A mostly greasy patch poses a problem of shape: it offers few polar groups to steer a partner, so a binder must cover exposed hydrocarbon with a surface that fits. On this polyketide cyclase from Streptomycetaceae, the patch consists of a leucine-rich helix and the loops and strands beside it.

Target sequence: MQWKTRIGVAASPDALWKVVAEVERWPEFIATMRRVEPLDDRELGPGSLVLIAQPRMPVLRWRITEWTPGRSFTWQSTSAGVTTTATHAVAPADGGSALTLGVGQTGFLAPLVGLLTGRQTRRYVEIEAMSTKSRAEESA

Starting minibinder, 94 residues: HLLSEEEKEEQRRRFRKFMARVFGVQRRIGPGDPLYAEFLDLLEQLGEIFVEAADKRAFEEFLRALPRMFREFRKASPEEQRRVLALLRFFAAQ

Predicted structure:
Amino acid sequence: MQWKTRIGVAASPDALWKVVAEVERWPEFIATMRRVEPLDDRELGPGSLVLIAQPRMPVLRWRITEWTPGRSFTWQSTSAGVTTTATHAVAPADGGSALTLGVGQTGFLAPLVGLLTGRQTRRYVEIEAMSTKSRAEESA
Amino acid sequence: HLLSEEEKEEQRRRFRKFMARVFGVQRRIGPGDPLYAEFLDLLEQLGEIFVEAADKRAFEEFLRALPRMFREFRKASPEEQRRVLALLRFFAAQ
């Protein structure tokens, strides 16, 4: 399964990135993020672990695999024959900025998990995008 | 694209036919690895959910992937198999 969404945000790229990068604050404004808990005592970067709890999903540990301040980050969770990769990108755009969120799954069990959770995963990504947009526009 | 009720019933028949063949082979060989037996049972329990959750193309891709899924599960270590079963139990309990 692969799914990606891109939306325009009426805030500067820096303002949007600040909302995106403070992942521990996501539960304050993203209804589908019950817990987002960095497991290290340092600033986020490659190798950082983050615990995420979402409704009707297993609690998963995500490892940051790419961290480009002001631009993007990627994290992965590997479990049970499935690797899920989620991407977060910020870019300048007319009217302020653009947010691009992507999710992909690989591994031998991915077709089954994608079938069971694909609609829910797409909905959660859409909610994340809209909630992040709203928060960034409020803070601008 | 969402499936009609008739298309959903056809997809259920195709899945059940595949699973019946798999269970038929398992019975002829006899009780094998209990982890594999549980995998078959959980996949069958989840089968009714698959049709409700998928469009036609996604379900066809899933059916096409079934032989690989079974092959890779059998090749996996018992520890990885147990993690797979735990995940399937989680979704079956939903």

All structures here are computed, and every reported effect rests on how a structure prediction rates the interface, not on measurement. Each design is compared with the parent sequence, the best so far, and its mutations are carried forward only if it improves on that parent.

The first design combines E72W and V84L. Binder E72 lies against target F108, while binder V84 meets target A80 and L109. The result is a poorer predicted binder. W72 reaches target A80 as well as F108, but L84 loses L109, and the binder shifts on the target. The added bulk may disturb the fit near these loops.

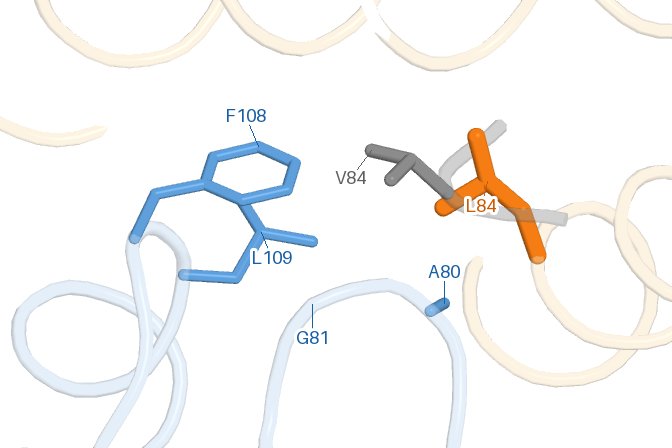
V84L beside target A80, F108 and L109, with the old side chain gray, the new one orange and target residues blue. Only one of the repeated predictions is pictured each time, with dashes for its possible hydrogen bonds; the text counts only contacts that most of the models share.

L46R, M69R and L88V alter residues that touch the target's leucines: L46 meets L116, and the other two meet L112. This is a far poorer predicted binder, for which no reliable bound arrangement emerges. A likely cause is the cost of burying two arginines against hydrocarbon, though the smaller valine may contribute.

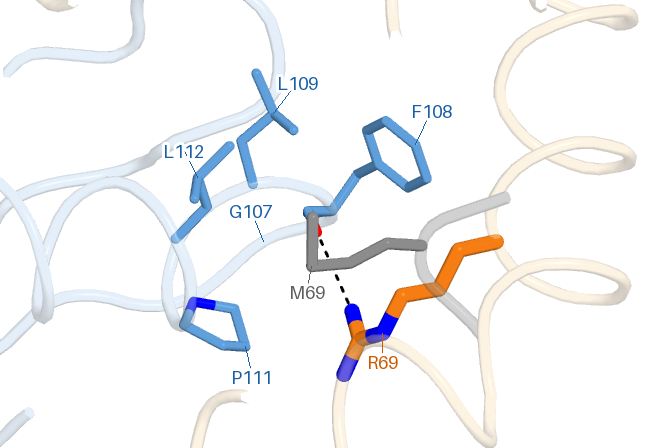
M69R, shown with target F108, L109, P111 and L112.

Next come F59D, F91Q and Q94D. In the parent sequence, F59 contacts target L115, F91 covers target L116 and T117, and Q94 grazes target R56. The mutations give a far poorer predicted binder. It cannot be placed with confidence, plausibly because polar groups are poor substitutes for two rings lying on leucines.

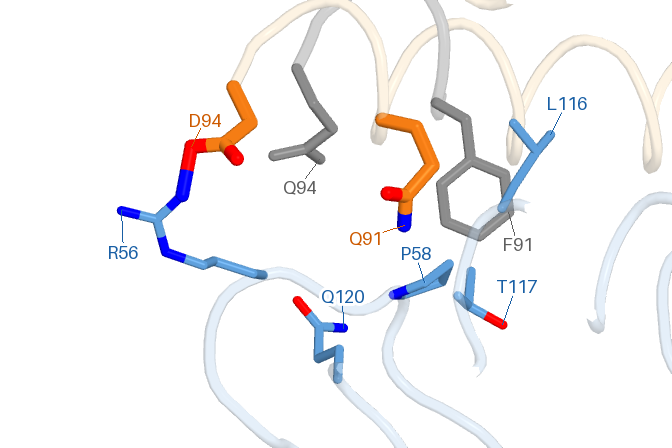
F91Q and Q94D with target R56, P58, L116 and T117.

M69F, L87V and Q94E change the binder's contacts with target L112, A80 and, marginally, R56, respectively. Together they make a far poorer predicted binder. Yet F69 spreads over target F108, L109, P111 and L112, and the other two keep their partners. Binder A54 loses target L115, but the contacts do not readily explain so large a drop.

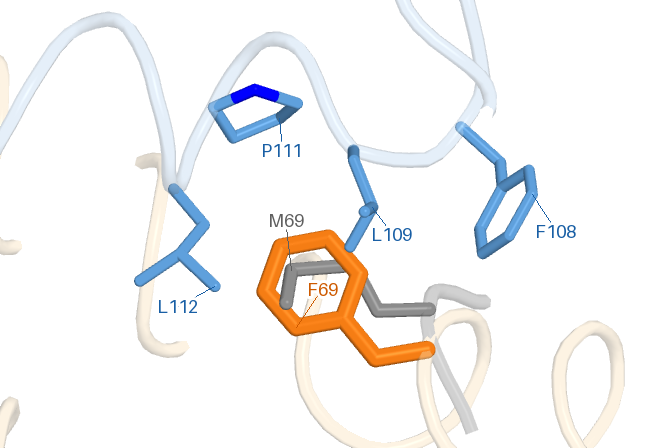
M69F among target F108, L109, P111 and L112.

F50W and F62E replace two binder rings that share target L112 and L115, with F50 also reaching L116. The design is a poorer predicted binder. W50 makes no consistent contact, and E62 retains only L115. Tryptophan may fit badly here, and a carboxylate is probably poor cover for leucine.

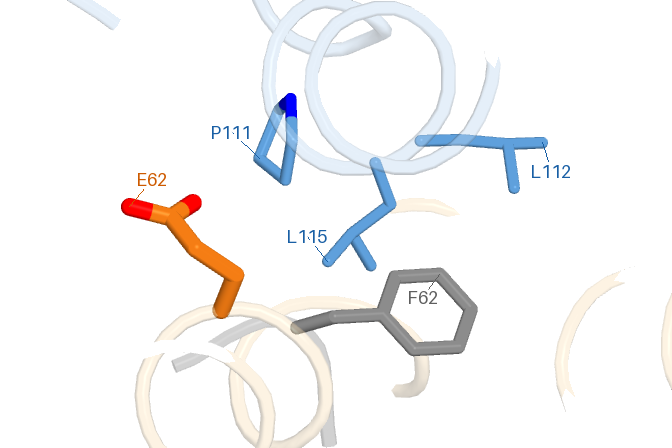
F62E next to target P111, L112 and L115.

In the pair M69H and E80K, the binder's methionine rests on target L112 and its glutamate only brushes target G81 and F108. A far poorer predicted binder results. H69 touches target L109, P111 and L112 and hydrogen bonds to the L112 backbone, while K80 lies along F108. That bond may not repay the cost of stripping water from histidine.

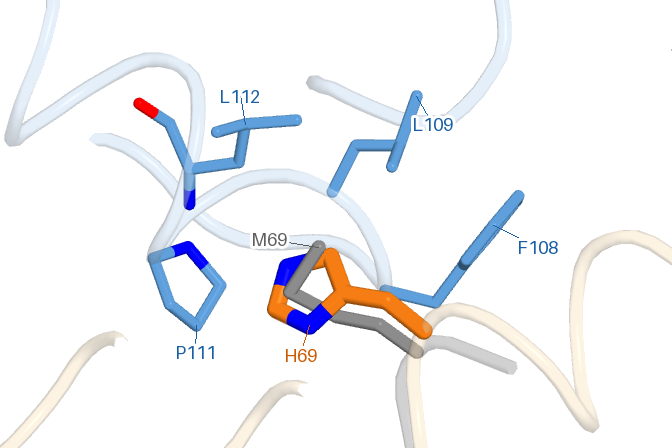
M69H with target F108, L109, P111 and L112.

F62L and L87F trade side chains between two binder positions, the first on target L112 and L115 and the second on target A80. As a predicted binder, this design is about level with the parent sequence, which stays in place. L62 adds target P111, and F87 adds target P58 and V113, while binder F59 loses L115. Both nonpolar replacements appear tolerated, though their wider reach brings no net gain.

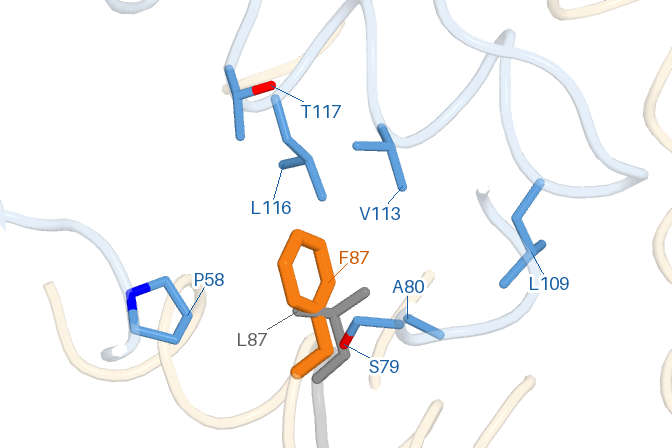
L87F amid target P58, S79, A80, L109 and V113.

L46Y, F73I and F90W involve a binder leucine on target L116, a ring just within reach of target F108, and a ring lying across target R56, M57 and P58. They yield a poorer predicted binder. Y46 and W90 keep the same partners and I73 settles against F108, but binder L43 and F59 lose target L112 and L115. The larger rings may nudge neighboring residues away.

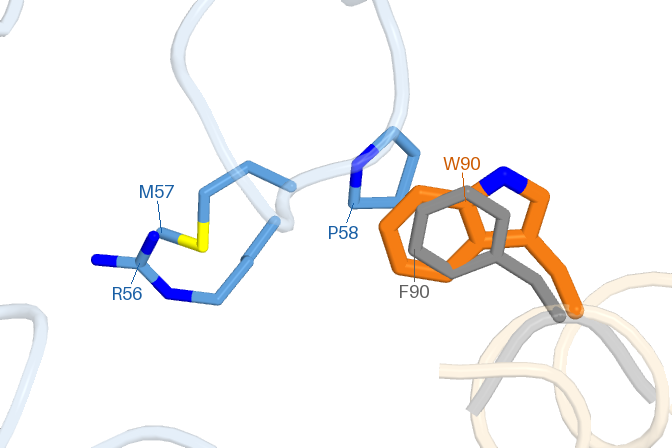
F90W at target R56, M57 and P58.

A53Y enlarges a binder residue that skims target L115 and R119, and F91S shrinks the one covering target L116 and T117. The combination is a far poorer predicted binder. Y53 finds no lasting partner, and S91 holds only L116. Loss of the ring at 91 is a plausible cause, in line with the design containing F91Q, although neither isolates it.

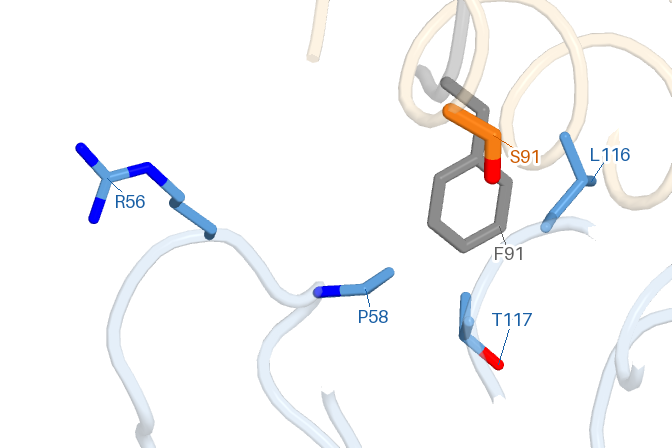
F91S with target R56, P58, L116 and T117.

R68I, L87F and L88F act on binder residues touching target F108, A80 and L112, respectively. This design is a poorer predicted binder. I68 leaves F108, F87 again adds target P58 and V113, and F88 spans target L109, L112, V113 and L116. Binder A54 and F59 both lose target L115, suggesting that two adjacent new rings gain ground on one side at the other's expense.

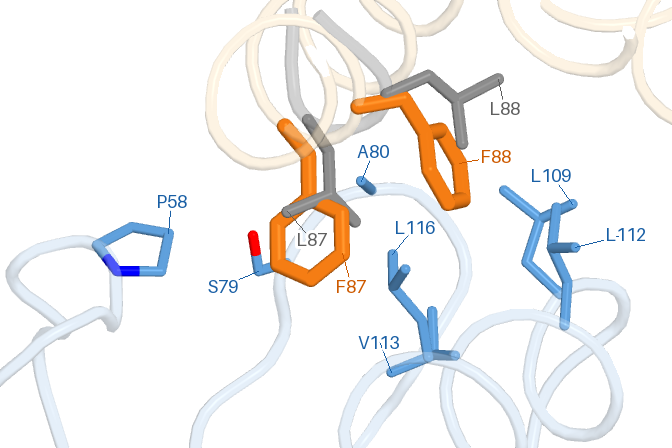
L87F and L88F with target P58, A80, L109, L112, V113 and L116.

Another design carries F50H, E72D and F90A. Binder F50 sits on target L112, L115 and L116, E72 on target F108, and F90 on the target loop from R56 to P58. The outcome is a poorer predicted binder. H50 keeps only L116 and A90 lets go of the loop, whereas D72 still meets F108. Reduced nonpolar coverage is the likely reason.

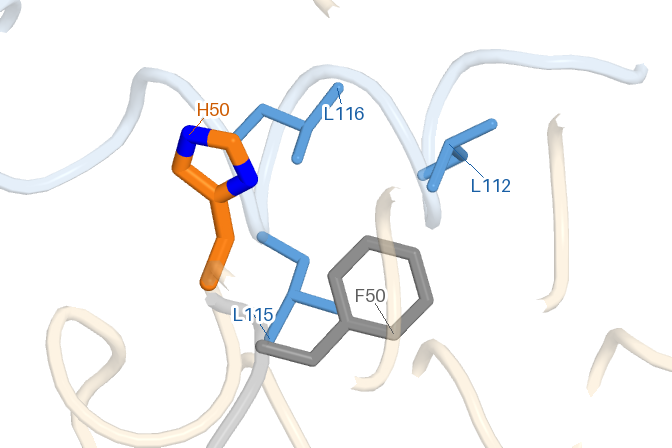
F50H beside target L112, L115 and L116.

F62M and R83L replace the binder's ring on target L112 and L115 and its arginine on target A80. The design is neither a better nor a poorer predicted binder, and is not kept. Both new residues preserve those contacts. Taken with the leucine and glutamate variants, this suggests that binder position 62 suits a nonpolar side chain, aromatic or not.

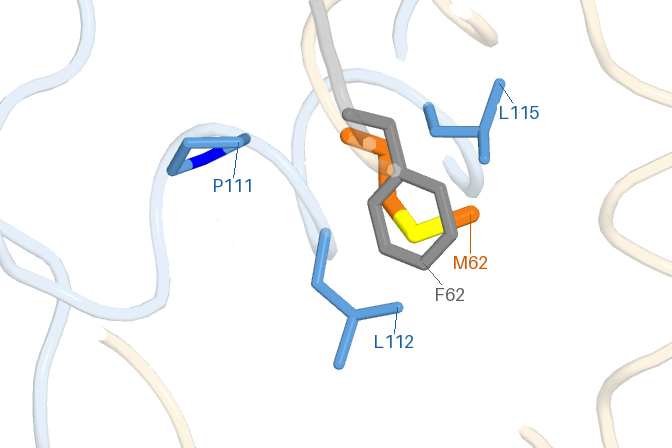
F62M near target P111, L112 and L115.

F62L returns with F73P and L88F. Binder F62 and L88 both contact target L112, F62 also meets L115, and F73 lightly touches target F108. This makes a far poorer predicted binder, with no dependable placement. Since F62L is tolerated in another combination, suspicion falls on proline disrupting the binder's third helix, perhaps along with crowding by F88.

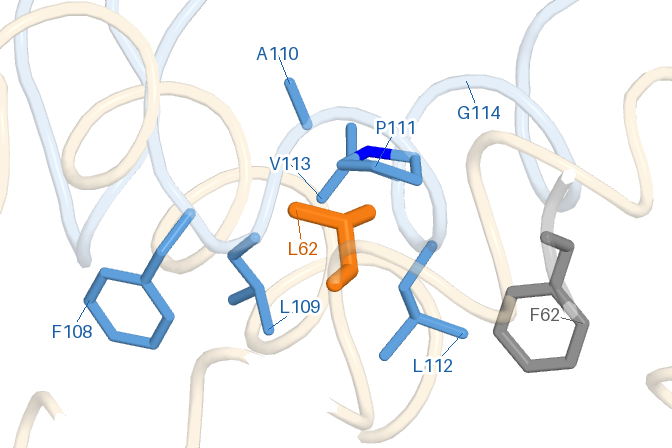
F62L laid onto the parent's pose, with target F108 through G114.

E52M, A53S and R68Q lie around the rim, where binder E52 grazes target R119, A53 grazes target L115 and R119, and R68 leans on target F108. The result is a comparable predicted binder, so the parent sequence stands. None of the new side chains holds a steady contact, which suggests that these rim interactions contribute little.

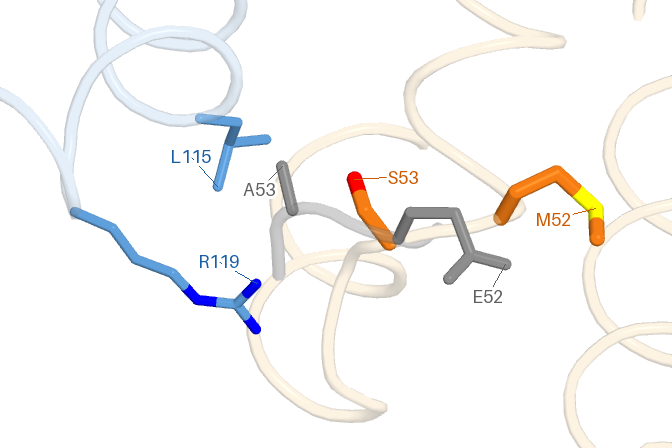
A53S and E52M with target L115 and R119.

F18I and E61R change residues in the binder's first and third helices, neither in regular contact with the target. This design is a better predicted binder and becomes the parent sequence. I18 stays off the interface and R61 only brushes target P111, while binder M69 gains target F108 and F50 loses L112. These contacts leave the gain unexplained; a small adjustment within the binder's helices is possible.

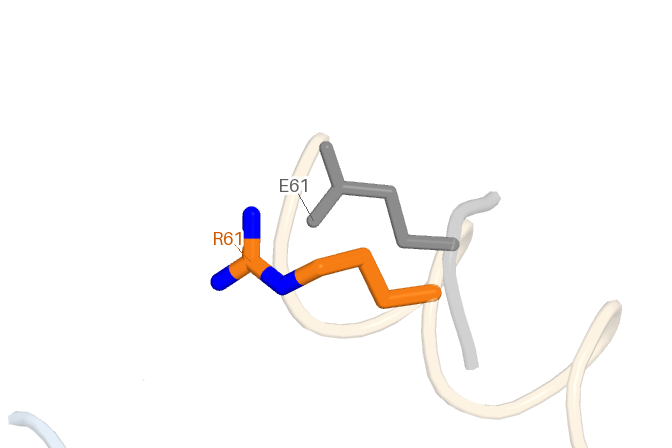
E61R, with no target residue close enough to be drawn.

On that background come P31A, F59Y and F91Y. Binder P31 is a loop residue with no stable target contact, F59 meets target L115, and F91 now touches target P58, L116 and T117. They produce a better predicted binder, and all three are carried forward. Y91 exchanges P58 for target V113, and binder R61 settles on L115, which F62 releases; A31 and Y59 have no steady partner. Tyrosine may suit position 91 because it preserves the ring that glutamine and serine lack, but the credit cannot be assigned to one mutation.

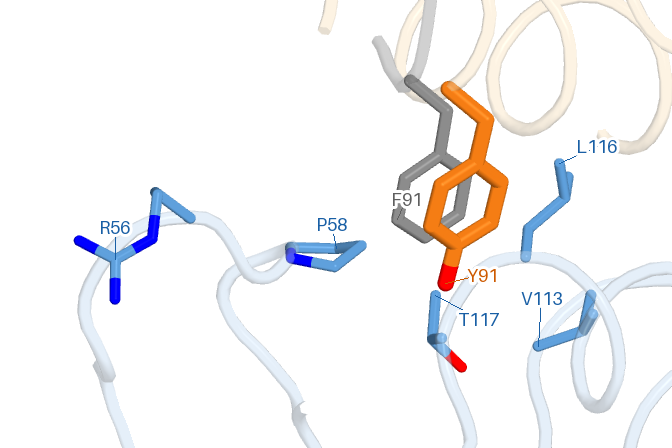
F91Y with target R56, P58, V113, L116 and T117.

L46R, E80N and L87D are made in this new parent sequence, where L46 touches target L116, E80 skims target A80, and L87 rests on target S79. The design is a far poorer predicted binder. R46 loses L116, N80 and D87 make only glancing contacts, and binder R61 and Y91 lose target L115 and V113. Replacing two leucines with charged residues probably undermines the nonpolar face.

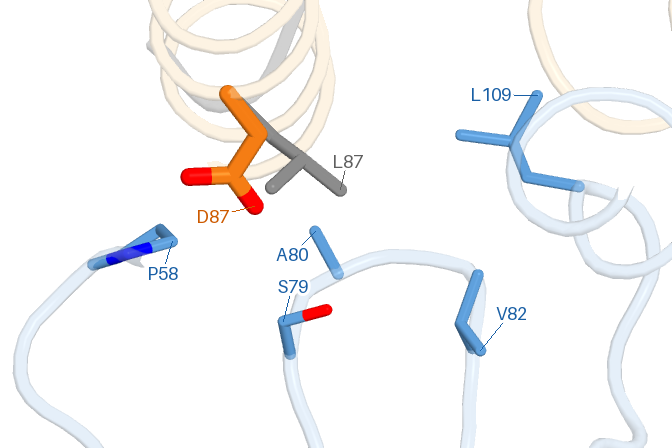
L87D among target P58, S79, A80, V82 and L109.

The best design overall carries F18I, P31A, F59Y, E61R and F91Y. It is a far better predicted binder than the start, with a confidently modelled interface.

Final sequence: HLLSEEEKEEQRRRFRKIMARVFGVQRRIGAGDPLYAEFLDLLEQLGEIFVEAADKRAYERFLRALPRMFREFRKASPEEQRRVLALLRFYAAQ

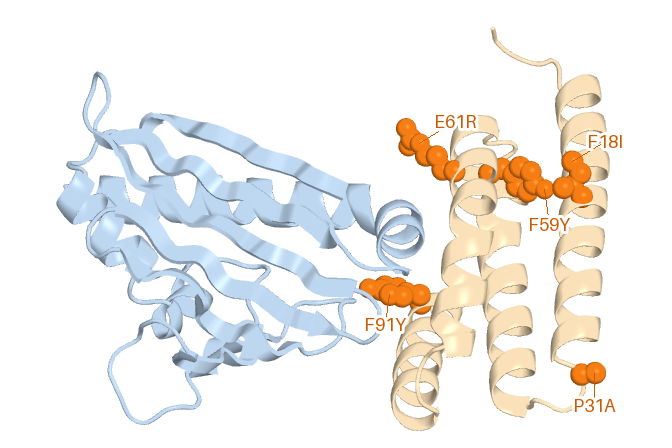
The whole final complex, with the target pale blue, the binder pale orange and side chains that differ from the start as orange spheres.

The predictions favor a closely fitted nonpolar face over the target's helix. Binder L46 and F50 cover target L116, with F50 also on L115; binder F62 meets L112; and binder M69 spans F108, L109 and L112. Position 62 appears to accept leucine or methionine, whereas every design replacing M69, whether with arginine, phenylalanine or histidine, fares far worse. On the binder's fourth helix, they favor valine at 84 against target A80 and L109, leucine at 87 by target S79, phenylalanine at 90 on target R56 to P58, and an aromatic ring at 91 over target V113, L116 and T117. Binder R61 is worth retaining with the other accepted mutations, while positions 52, 53, 68 and 83 look more permissive.

Because every design changes several residues, these preferences are inferences. They argue against putting charges in place of the nonpolar residues, removing the rings at 90 and 91, placing proline inside a helix, and adding bulk merely to touch more of the target.